Scientist: Which surface does this nanobody cover on its target, the HPr-rel-A system PqqD family peptide chaperone from Nitrosomonas?

The target sequence: MVEGFYPTQAHYSSFVEECWKTLNYGSLIIEEWDGEFTVFQPDAGKTHYLNEMSVQILIYIENNAPAALSTADICDYLVKKFQLQTDTAFPKQINKTLRRFDELGLVKQIS

The starting nanobody: DVQLVESGGGSVQAGGSLRLSCAASGRTSSLIPMAWFRQAPGKEREFVVAIVLSSGRASYADSVKGRFTISVDNAKDTVYLQMNSLKPEDTAVYYCAAKGEVYRLKPSEFYWGLGTQVTVSS

Here is the predicted structure of the unmutated complex.
Amino acid sequence: MVEGFYPTQAHYSSFVEECWKTLNYGSLIIEEWDGEFTVFQPDAGKTHYLNEMSVQILIYIENNAPAALSTADICDYLVKKFQLQTDTAFPKQINKTLRRFDELGLVKQIS
Amino acid sequence: DVQLVESGGGSVQAGGSLRLSCAASGRTSSLIPMAWFRQAPGKEREFVVAIVLSSGRASYADSVKGRFTISVDNAKDTVYLQMNSLKPEDTAVYYCAAKGEVYRLKPSEFYWGLGTQVTVSS
């Protein structure tokens, strides 16, 4: 078992305060196929293949609208929902996913 | 099947303070964000503040930042809105709102309270 601790004052804490909102969530078409997901963006004409954790990020951000969620909020939710044991790399991995979602037009960073 | 009941509204002079309460009942164990909105006569309902219940992180509208503070008592399923340095522009019906946990692929919709009137005279 890895005893993970990431202090809020570490160098990574600045990116964990970056805040996110979904883009055009209501237009997305999300389908499950044996525990994995496709997400179709009609506006972009693109389909993305996502695991459940990635889809739950999108859904959680949308469910908290109009409040924006920080990367830290999203990490806390995922740890609880999936009963994860994480290390100090986890918030960076989630932030990397959020930045990819931003590039794809699924979310936007608002602070 | 969540019900929200606001209280604490009233009349106050500019510069004064009020504290609103919102008590949640019903299936409250899965509520995730709670929020306050307000609606002045002839205007659309506007966002005031929301709190993520699991982390306590709050997001404030710019017009109230620094003057209003949201807090939560999870044991009582109650959120509070402390409103300081009130201005006539804060006059509105204040509504409590909450969302439940997401179902698998679908975000939940807001549950709304009936509202409480806040009047700030100059």
């Amino acid at each position: 078992m890895v005893e993970g601790f990431y202090p809020t004052q570490a160098h990574y804490s600045s990116f964990v305060e970056e805040c996110w909102k979904t883009l055009n969530y209501g237009s997305l078409i999300i389908e499950e196929w044996d525990g994995e997901f496709t997400v179709f963006q009609p506006d972009a004409g693109k389909t993305h293949y996502l695991n459940e954790m990635s889809v739950q990020i999108l859904i959680y951000i949308e469910n908290n609208a109009p409040a924006a969620l920080s990367t830290a909020d999203i990490c806390d939710y995922l740890v609880k929902k999936f009963q994860l044991q994480t290390d100090t790399a986890f918030p960076k991995q989630i932030n990397k996913t959020l930045r990819r979602f931003d590039e794809l037009g699924l979310v936007k960073q608002i602070s | 099947d969540v019900q929200l009941v606001e209280s604490g509204g009233g009349s106050v002079q500019a510069g004064g303070s009020l504290r609103l309460s919102c008590a949640a009942s019903g299936r409250t164990s899965s509520l995730i964000p709670m929020a306050w909105f307000r609606q002045a006569p002839g205007k659309e309902r506007e966002f005031v503040v929301a709190i993520v219940l699991s982390s306590g992180r709050a997001s404030y509208a710019d017009s109230v930042k620094g003057r209003f503070t949201i807090s939560v008592d999870n044991a009582k399923d109650t959120v509070y809105l402390q409103m300081n340095s009130l201005k006539p522009e804060d006059t509105a019906v204040y509504y409590c709102a909450a969302k439940g946990e997401v179902y698998r692929l679908k975000p939940s919709e807001f549950y709304w309270g009936l509202g409480t009137q806040v009047t700030v005279s100059s």

Colleague: It covers the helix bearing the target's I59, Y60 and N63, the loop from A65 to S70, and the acidic D73 beyond. Its CDR3 also reaches the target's Y25, I30, E32 and F37. Numbering is sequential along each chain, with no antibody scheme. Every structure and binding outcome here is computed, not measured.

Scientist: The starting design is our baseline. Do the CDR3 replacements E101P, R104Y and L105G together make it a weaker binder?

Colleague: Yes, weaker by prediction, and the mutant has no reliable placement. In the baseline, R104 forms a salt bridge with the target's E32, L105 lies against its I30 and F37, and E101 only grazes its N63. Glycine removes a hydrophobic side chain and proline constrains the loop, but no single replacement can be blamed.

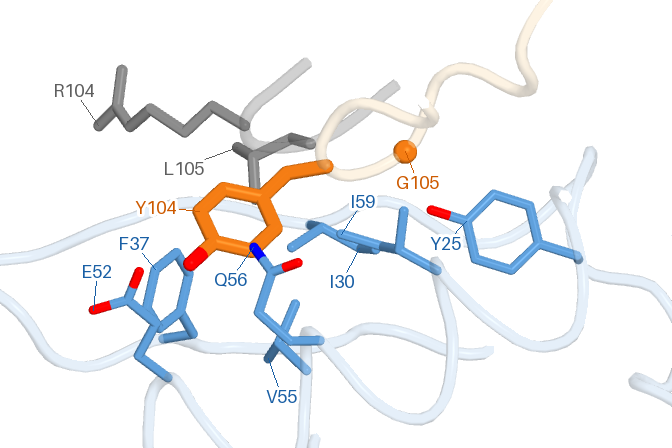
R104Y and L105G overlaid on the baseline pose near target Y25, I30 and F37, with old side chains gray, new ones orange and target residues blue. Here and below, any dashes link polar atoms that lie close in one sampled model; the text goes by what most predictions agree on, which may be fewer bonds.

Scientist: Say what V102S, also in CDR3, does to the interaction.

Colleague: It tightens the predicted interaction. Valine touches the target's I59 and N63, while serine keeps only N63, and the binder's K99 gains a hydrogen bond to the target's A65 backbone. A smaller, polar side chain may let the loop settle better. This becomes the baseline.

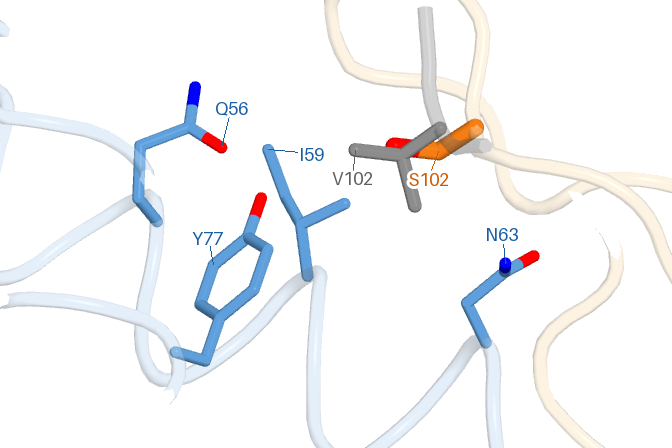
V102S with target Q56, I59, N63 and Y77.

Scientist: How does K99R, at the start of CDR3, alter the interaction?

Colleague: Predicted binding is essentially unaltered. Lysine hydrogen-bonds to the target's backbone at N63 and A65; arginine bonds at E62 instead and leans on N63. Either basic group can apparently serve the carbonyls at this helix end. The baseline keeps lysine.

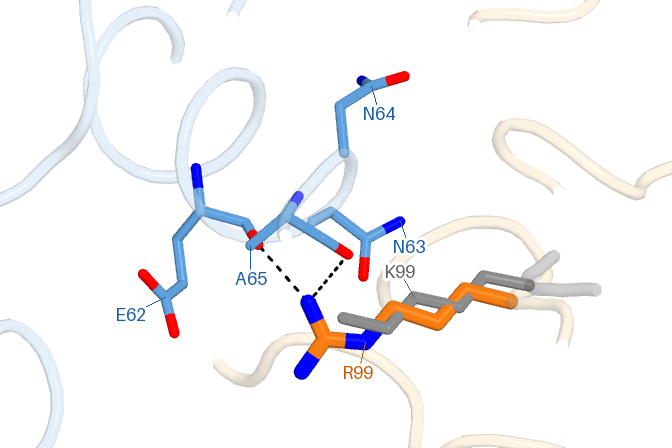
K99R with target E62, N63, N64 and A65.

Scientist: Would P107V in CDR3 strengthen the grip?

Colleague: No, modelled binding stays roughly where it is. Valine, similarly compact and nonpolar, meets the same target residues as proline: Y25, E62 and N63. Nearby hydrogen bonds come and go, and the baseline stands.

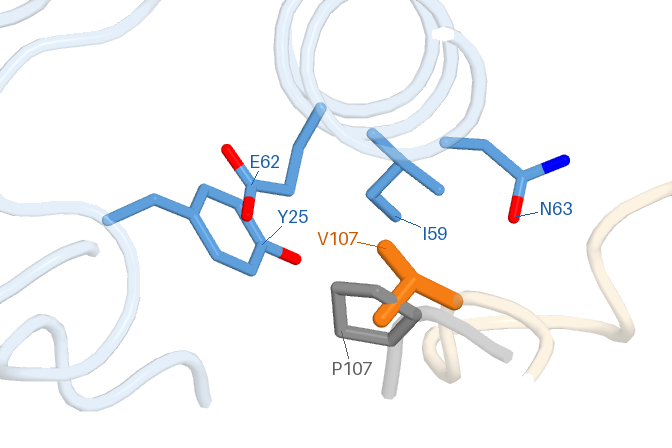
P107V with target Y25, E62 and N63.

Scientist: Does I32L in CDR1, paired with P107T, do anything to binding?

Colleague: Yes, it strengthens predicted binding. Leucine retains isoleucine's contact with the target's Y60 and adds N63, while threonine keeps Y25 and E62 but leaves N63. The binder's S102 now hydrogen-bonds to that asparagine, as K99 and G100 lose their bonds to it. Leucine's different branching may fit the helix better, though neither replacement is isolated. Both enter the baseline.

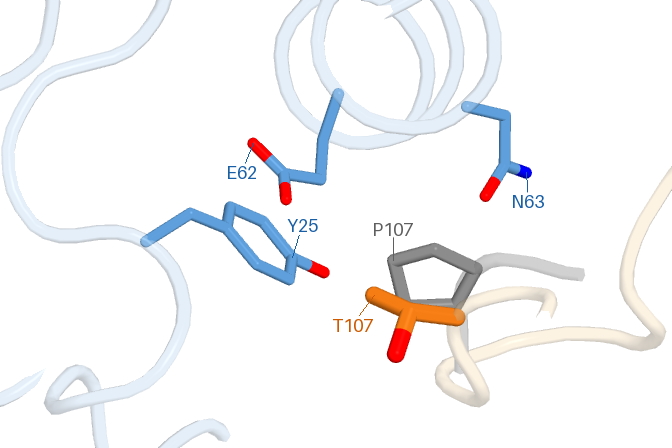
P107T with target Y25, E62 and N63.

Scientist: Any binding benefit from P33V in CDR1?

Colleague: No benefit and no harm are predicted. Both small nonpolar residues rest against the target's N64. The binder's S108 adds a hydrogen bond to the target's N63, without a clear effect. The baseline is unchanged.

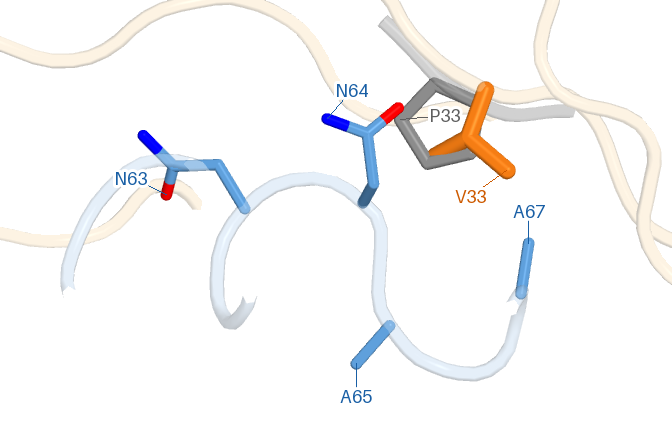
P33V with target N63, N64, A65 and A67.

Scientist: Do S55A in CDR2 and S108D in CDR3 make a weaker binder?

Colleague: Yes, much weaker by prediction, with no dependable bound structure. Alanine cannot make S55's hydrogen bond to the target's D73. The backbone of S108 bonds to the target's N63, and aspartate there might be repelled by the adjacent E62. Either could be responsible, and neither is kept.

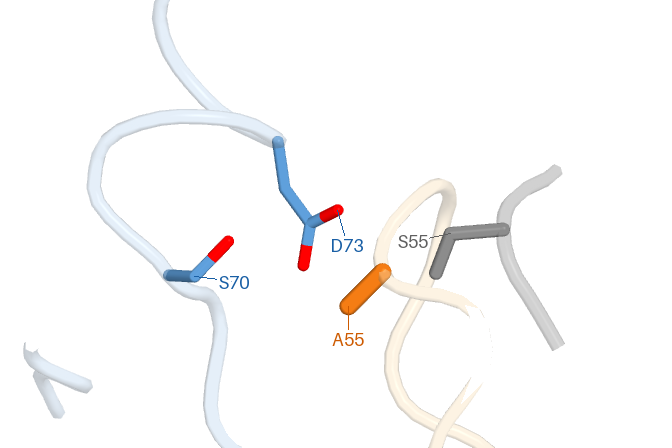
S55A overlaid on the baseline pose, with target S70 and D73.

Scientist: Say what V52P in CDR2 and K99L do to the interaction.

Colleague: They greatly loosen the predicted interaction, leaving the docking uncertain. In the baseline, V52 touches the target's L69, and K99 bonds to its E62 and A65 backbone. Leucine's side chain cannot donate those bonds, and proline may distort CDR2. Their effects can't be separated, and the baseline stays.

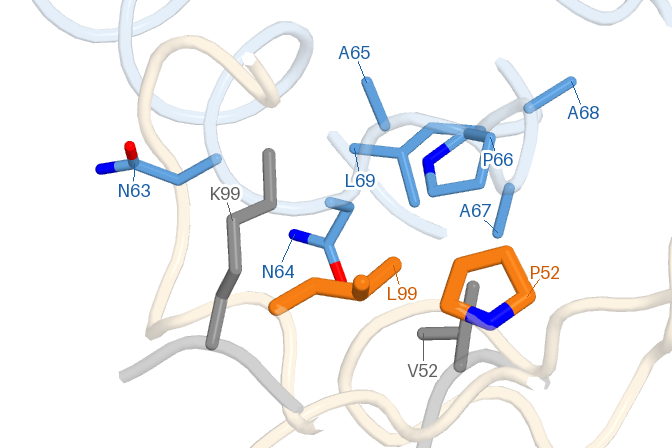
V52P and K99L overlaid on the baseline pose, along target N63 to L69.

Scientist: How does R57Y in CDR2 alter the interaction?

Colleague: The modelled interaction is diminished. Arginine forms salt bridges with the target's E17 and D73 and a hydrogen bond with its S70. Tyrosine lies against the target's C19 and A68 instead, and new contacts arise elsewhere with its F5. These apparently cannot make up for losing a positive charge between acidic residues. Arginine stays.

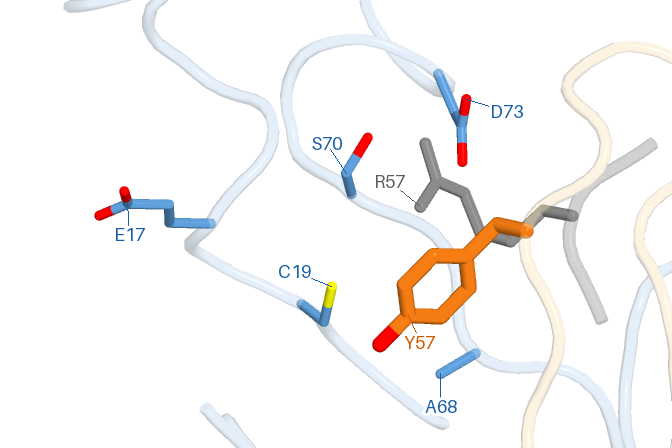
R57Y with target E17, C19, A68, S70 and D73.

Scientist: Would R104K strengthen the grip?

Colleague: No, the predicted grip is about the same. Lysine loses the salt bridge to the target's E32 and merely brushes its I59, which suggests that bridge contributes little. The baseline retains arginine.

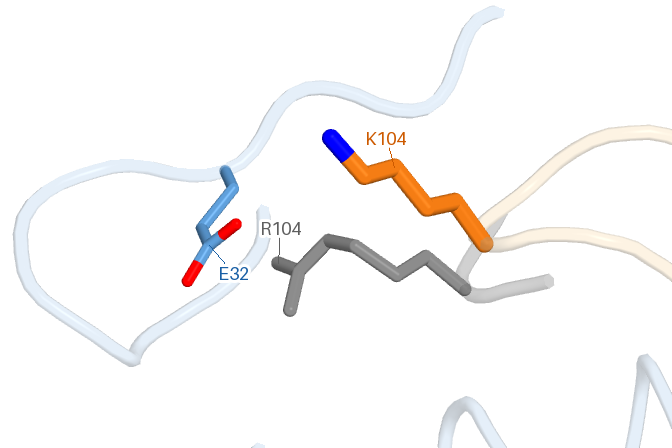
R104K with target E32.

Scientist: Does L105F do anything to binding?

Colleague: Yes, it is predicted to strengthen it. Leucine touches the target's I30 and F37. Phenylalanine keeps both, extends to V55 and I59, and makes a backbone hydrogen bond to Y25. The ring plausibly covers this hydrophobic patch more fully, and it joins the baseline.

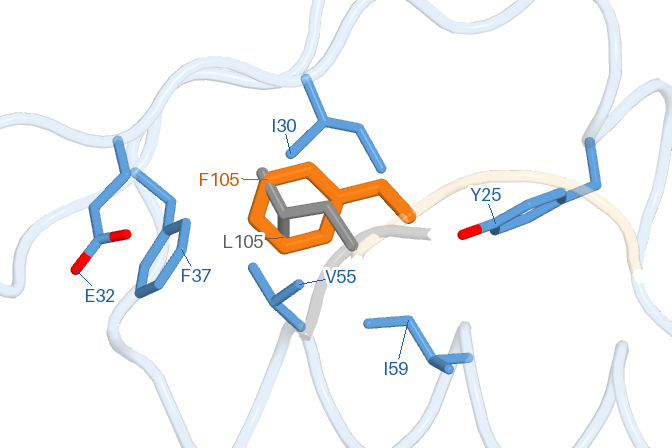
L105F with target Y25, I30, F37, V55 and I59.

Scientist: Any benefit from combining P33V, K99R and R104F?

Colleague: None; the combination is a predicted liability. V33 still meets the target's N64, and R99 preserves the bonds to its E62 and A65 backbone. F104 gives up the E32 salt bridge and finds no lasting partner. Since the other two are neutral alone on earlier baselines, an exposed aromatic ring is the suspect, though it isn't isolated. The mutant is dropped.

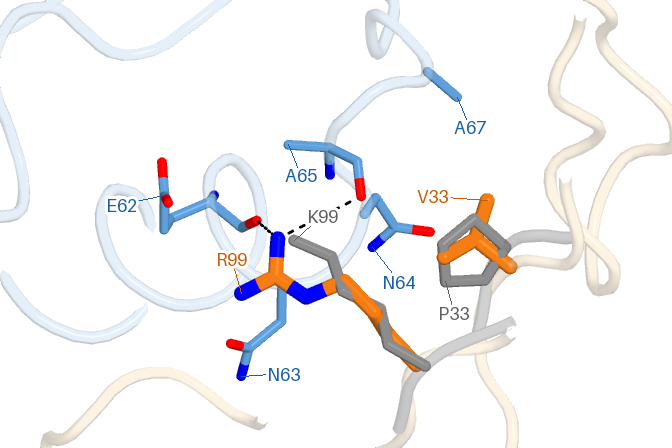
K99R and P33V with target E62, N63, N64, A65 and A67.

Scientist: Do P33V, S54A in CDR2, and T107P make a weaker binder?

Colleague: No, a stronger one by prediction. Threonine only skims the target's Y25 and E62 in this baseline, whereas the restored proline sits against both, and the binder's S108 regains its backbone bond to the target's N63. V33 still touches the target's N64, and position 54 hardly reaches its Y60 with either residue. Proline may steady CDR3, but the credit belongs to the set, which becomes the baseline.

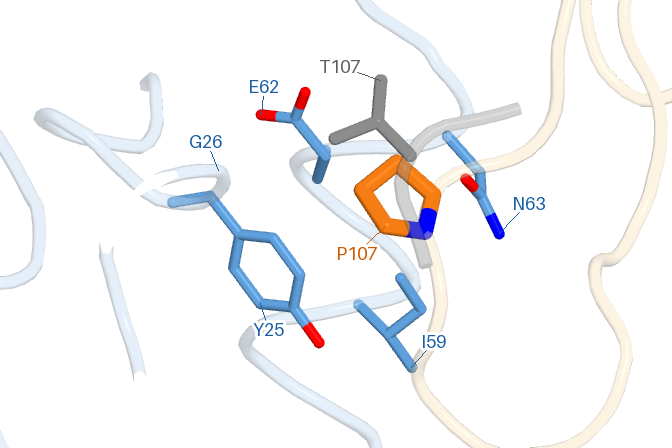
T107P with target Y25, G26, E62 and N63.

Scientist: Say what F105L does to the interaction.

Colleague: Nothing notable; the predicted interaction holds. Leucine keeps the target's F37 and V55 and the backbone bond to Y25, trading I30 for I59. The binder's R104 loses its salt bridge too. Phenylalanine's earlier advantage therefore seems to depend on the surrounding sequence, though it remains in the baseline.

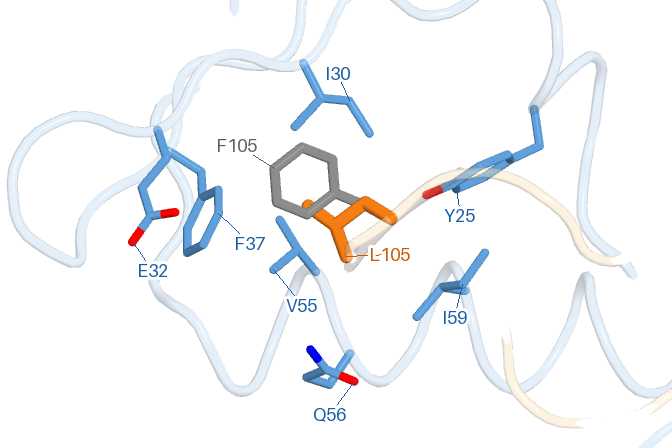
F105L with target Y25, I30, F37, V55 and I59.

Scientist: How does G100L in CDR3 alter the interaction?

Colleague: It diminishes the modelled interaction. Glycine scarcely meets the target's N63, and leucine makes no consistent contact, so contacts don't explain the loss. Perhaps the loop needs glycine's backbone freedom. The baseline keeps it.

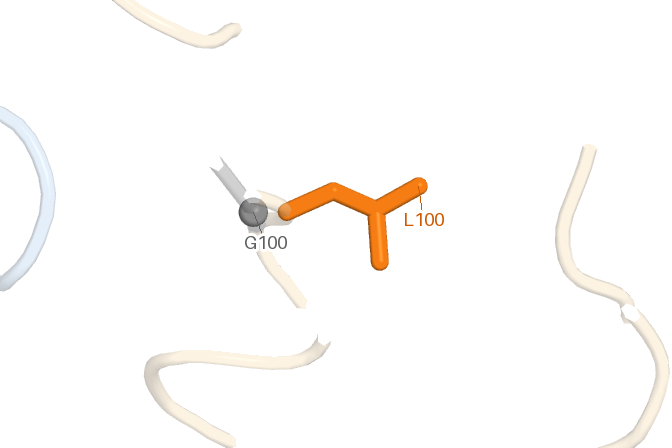
G100L, with no target residue close enough to be drawn.

Scientist: Would S102Q strengthen the grip?

Colleague: No, it sharply weakens the predicted grip. Serine hydrogen-bonds to the target's N63; glutamine presses against I59 and N63 without that bond. Farther away, the binder's L32 loses the target's Y60, and R57 loses its bridge to E17. Valine also trails serine here, so I infer that larger side chains disturb the fit. Serine stays.

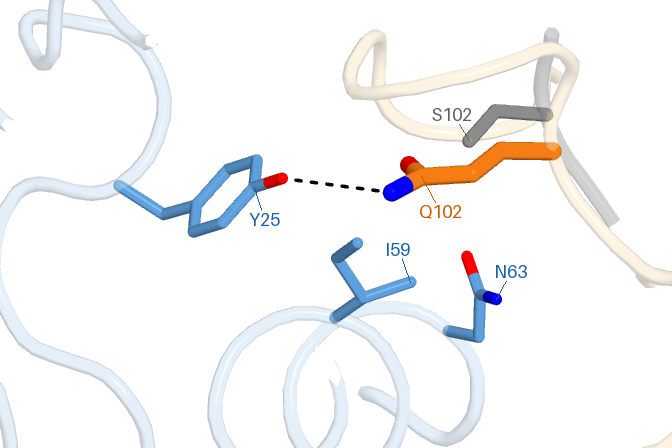
S102Q with target Y25, I59 and N63.

Scientist: Which design comes out best overall?

Colleague: The current baseline, which differs from the start by I32L, P33V, S54A, V102S and L105F. It is predicted to bind far better, with a confidently modelled interface.

Its sequence: DVQLVESGGGSVQAGGSLRLSCAASGRTSSLLVMAWFRQAPGKEREFVVAIVLASGRASYADSVKGRFTISVDNAKDTVYLQMNSLKPEDTAVYYCAAKGESYRFKPSEFYWGLGTQVTVSS

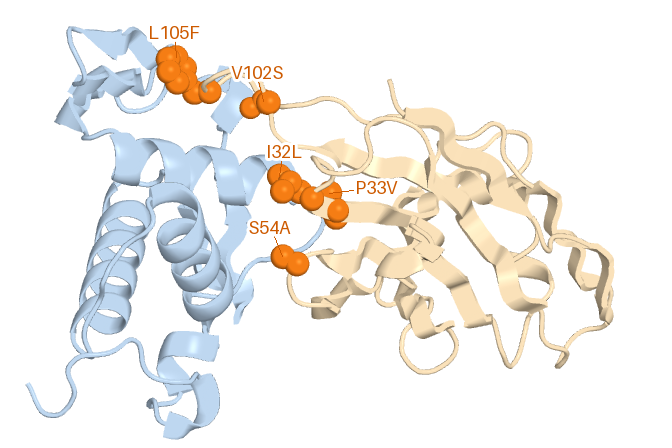
The whole final complex, with the target pale blue, the binder pale orange and side chains that differ from the start as orange spheres.

Scientist: So what does this target want from a binder?

Colleague: The predictions favor polar partners around the target's N63: a small serine at binder position 102, lysine or arginine at 99 for the neighbouring backbone carbonyls, and S108 alongside. They favor arginine at 57 for the target's E17 and D73, and phenylalanine or leucine at 105 for the hydrophobic patch around its F37.

Compact side chains suit binder position 107, against the target's Y25, and position 33, against its N64. The best model also has the binder's L32 on the target's Y60, V52 on L69 and S55 bonded to D73, though none is tested alone. At binder position 104, either basic residue serves, and the salt bridge looks optional.

The predictions argue against added bulk at binder positions 100 and 102, and against trading R57's charge for an aromatic ring. Proline at 52 or 101, alanine at 55, leucine at 99, aromatics at 104, glycine at 105 and aspartate at 108 also warrant caution, although each appears only in combination.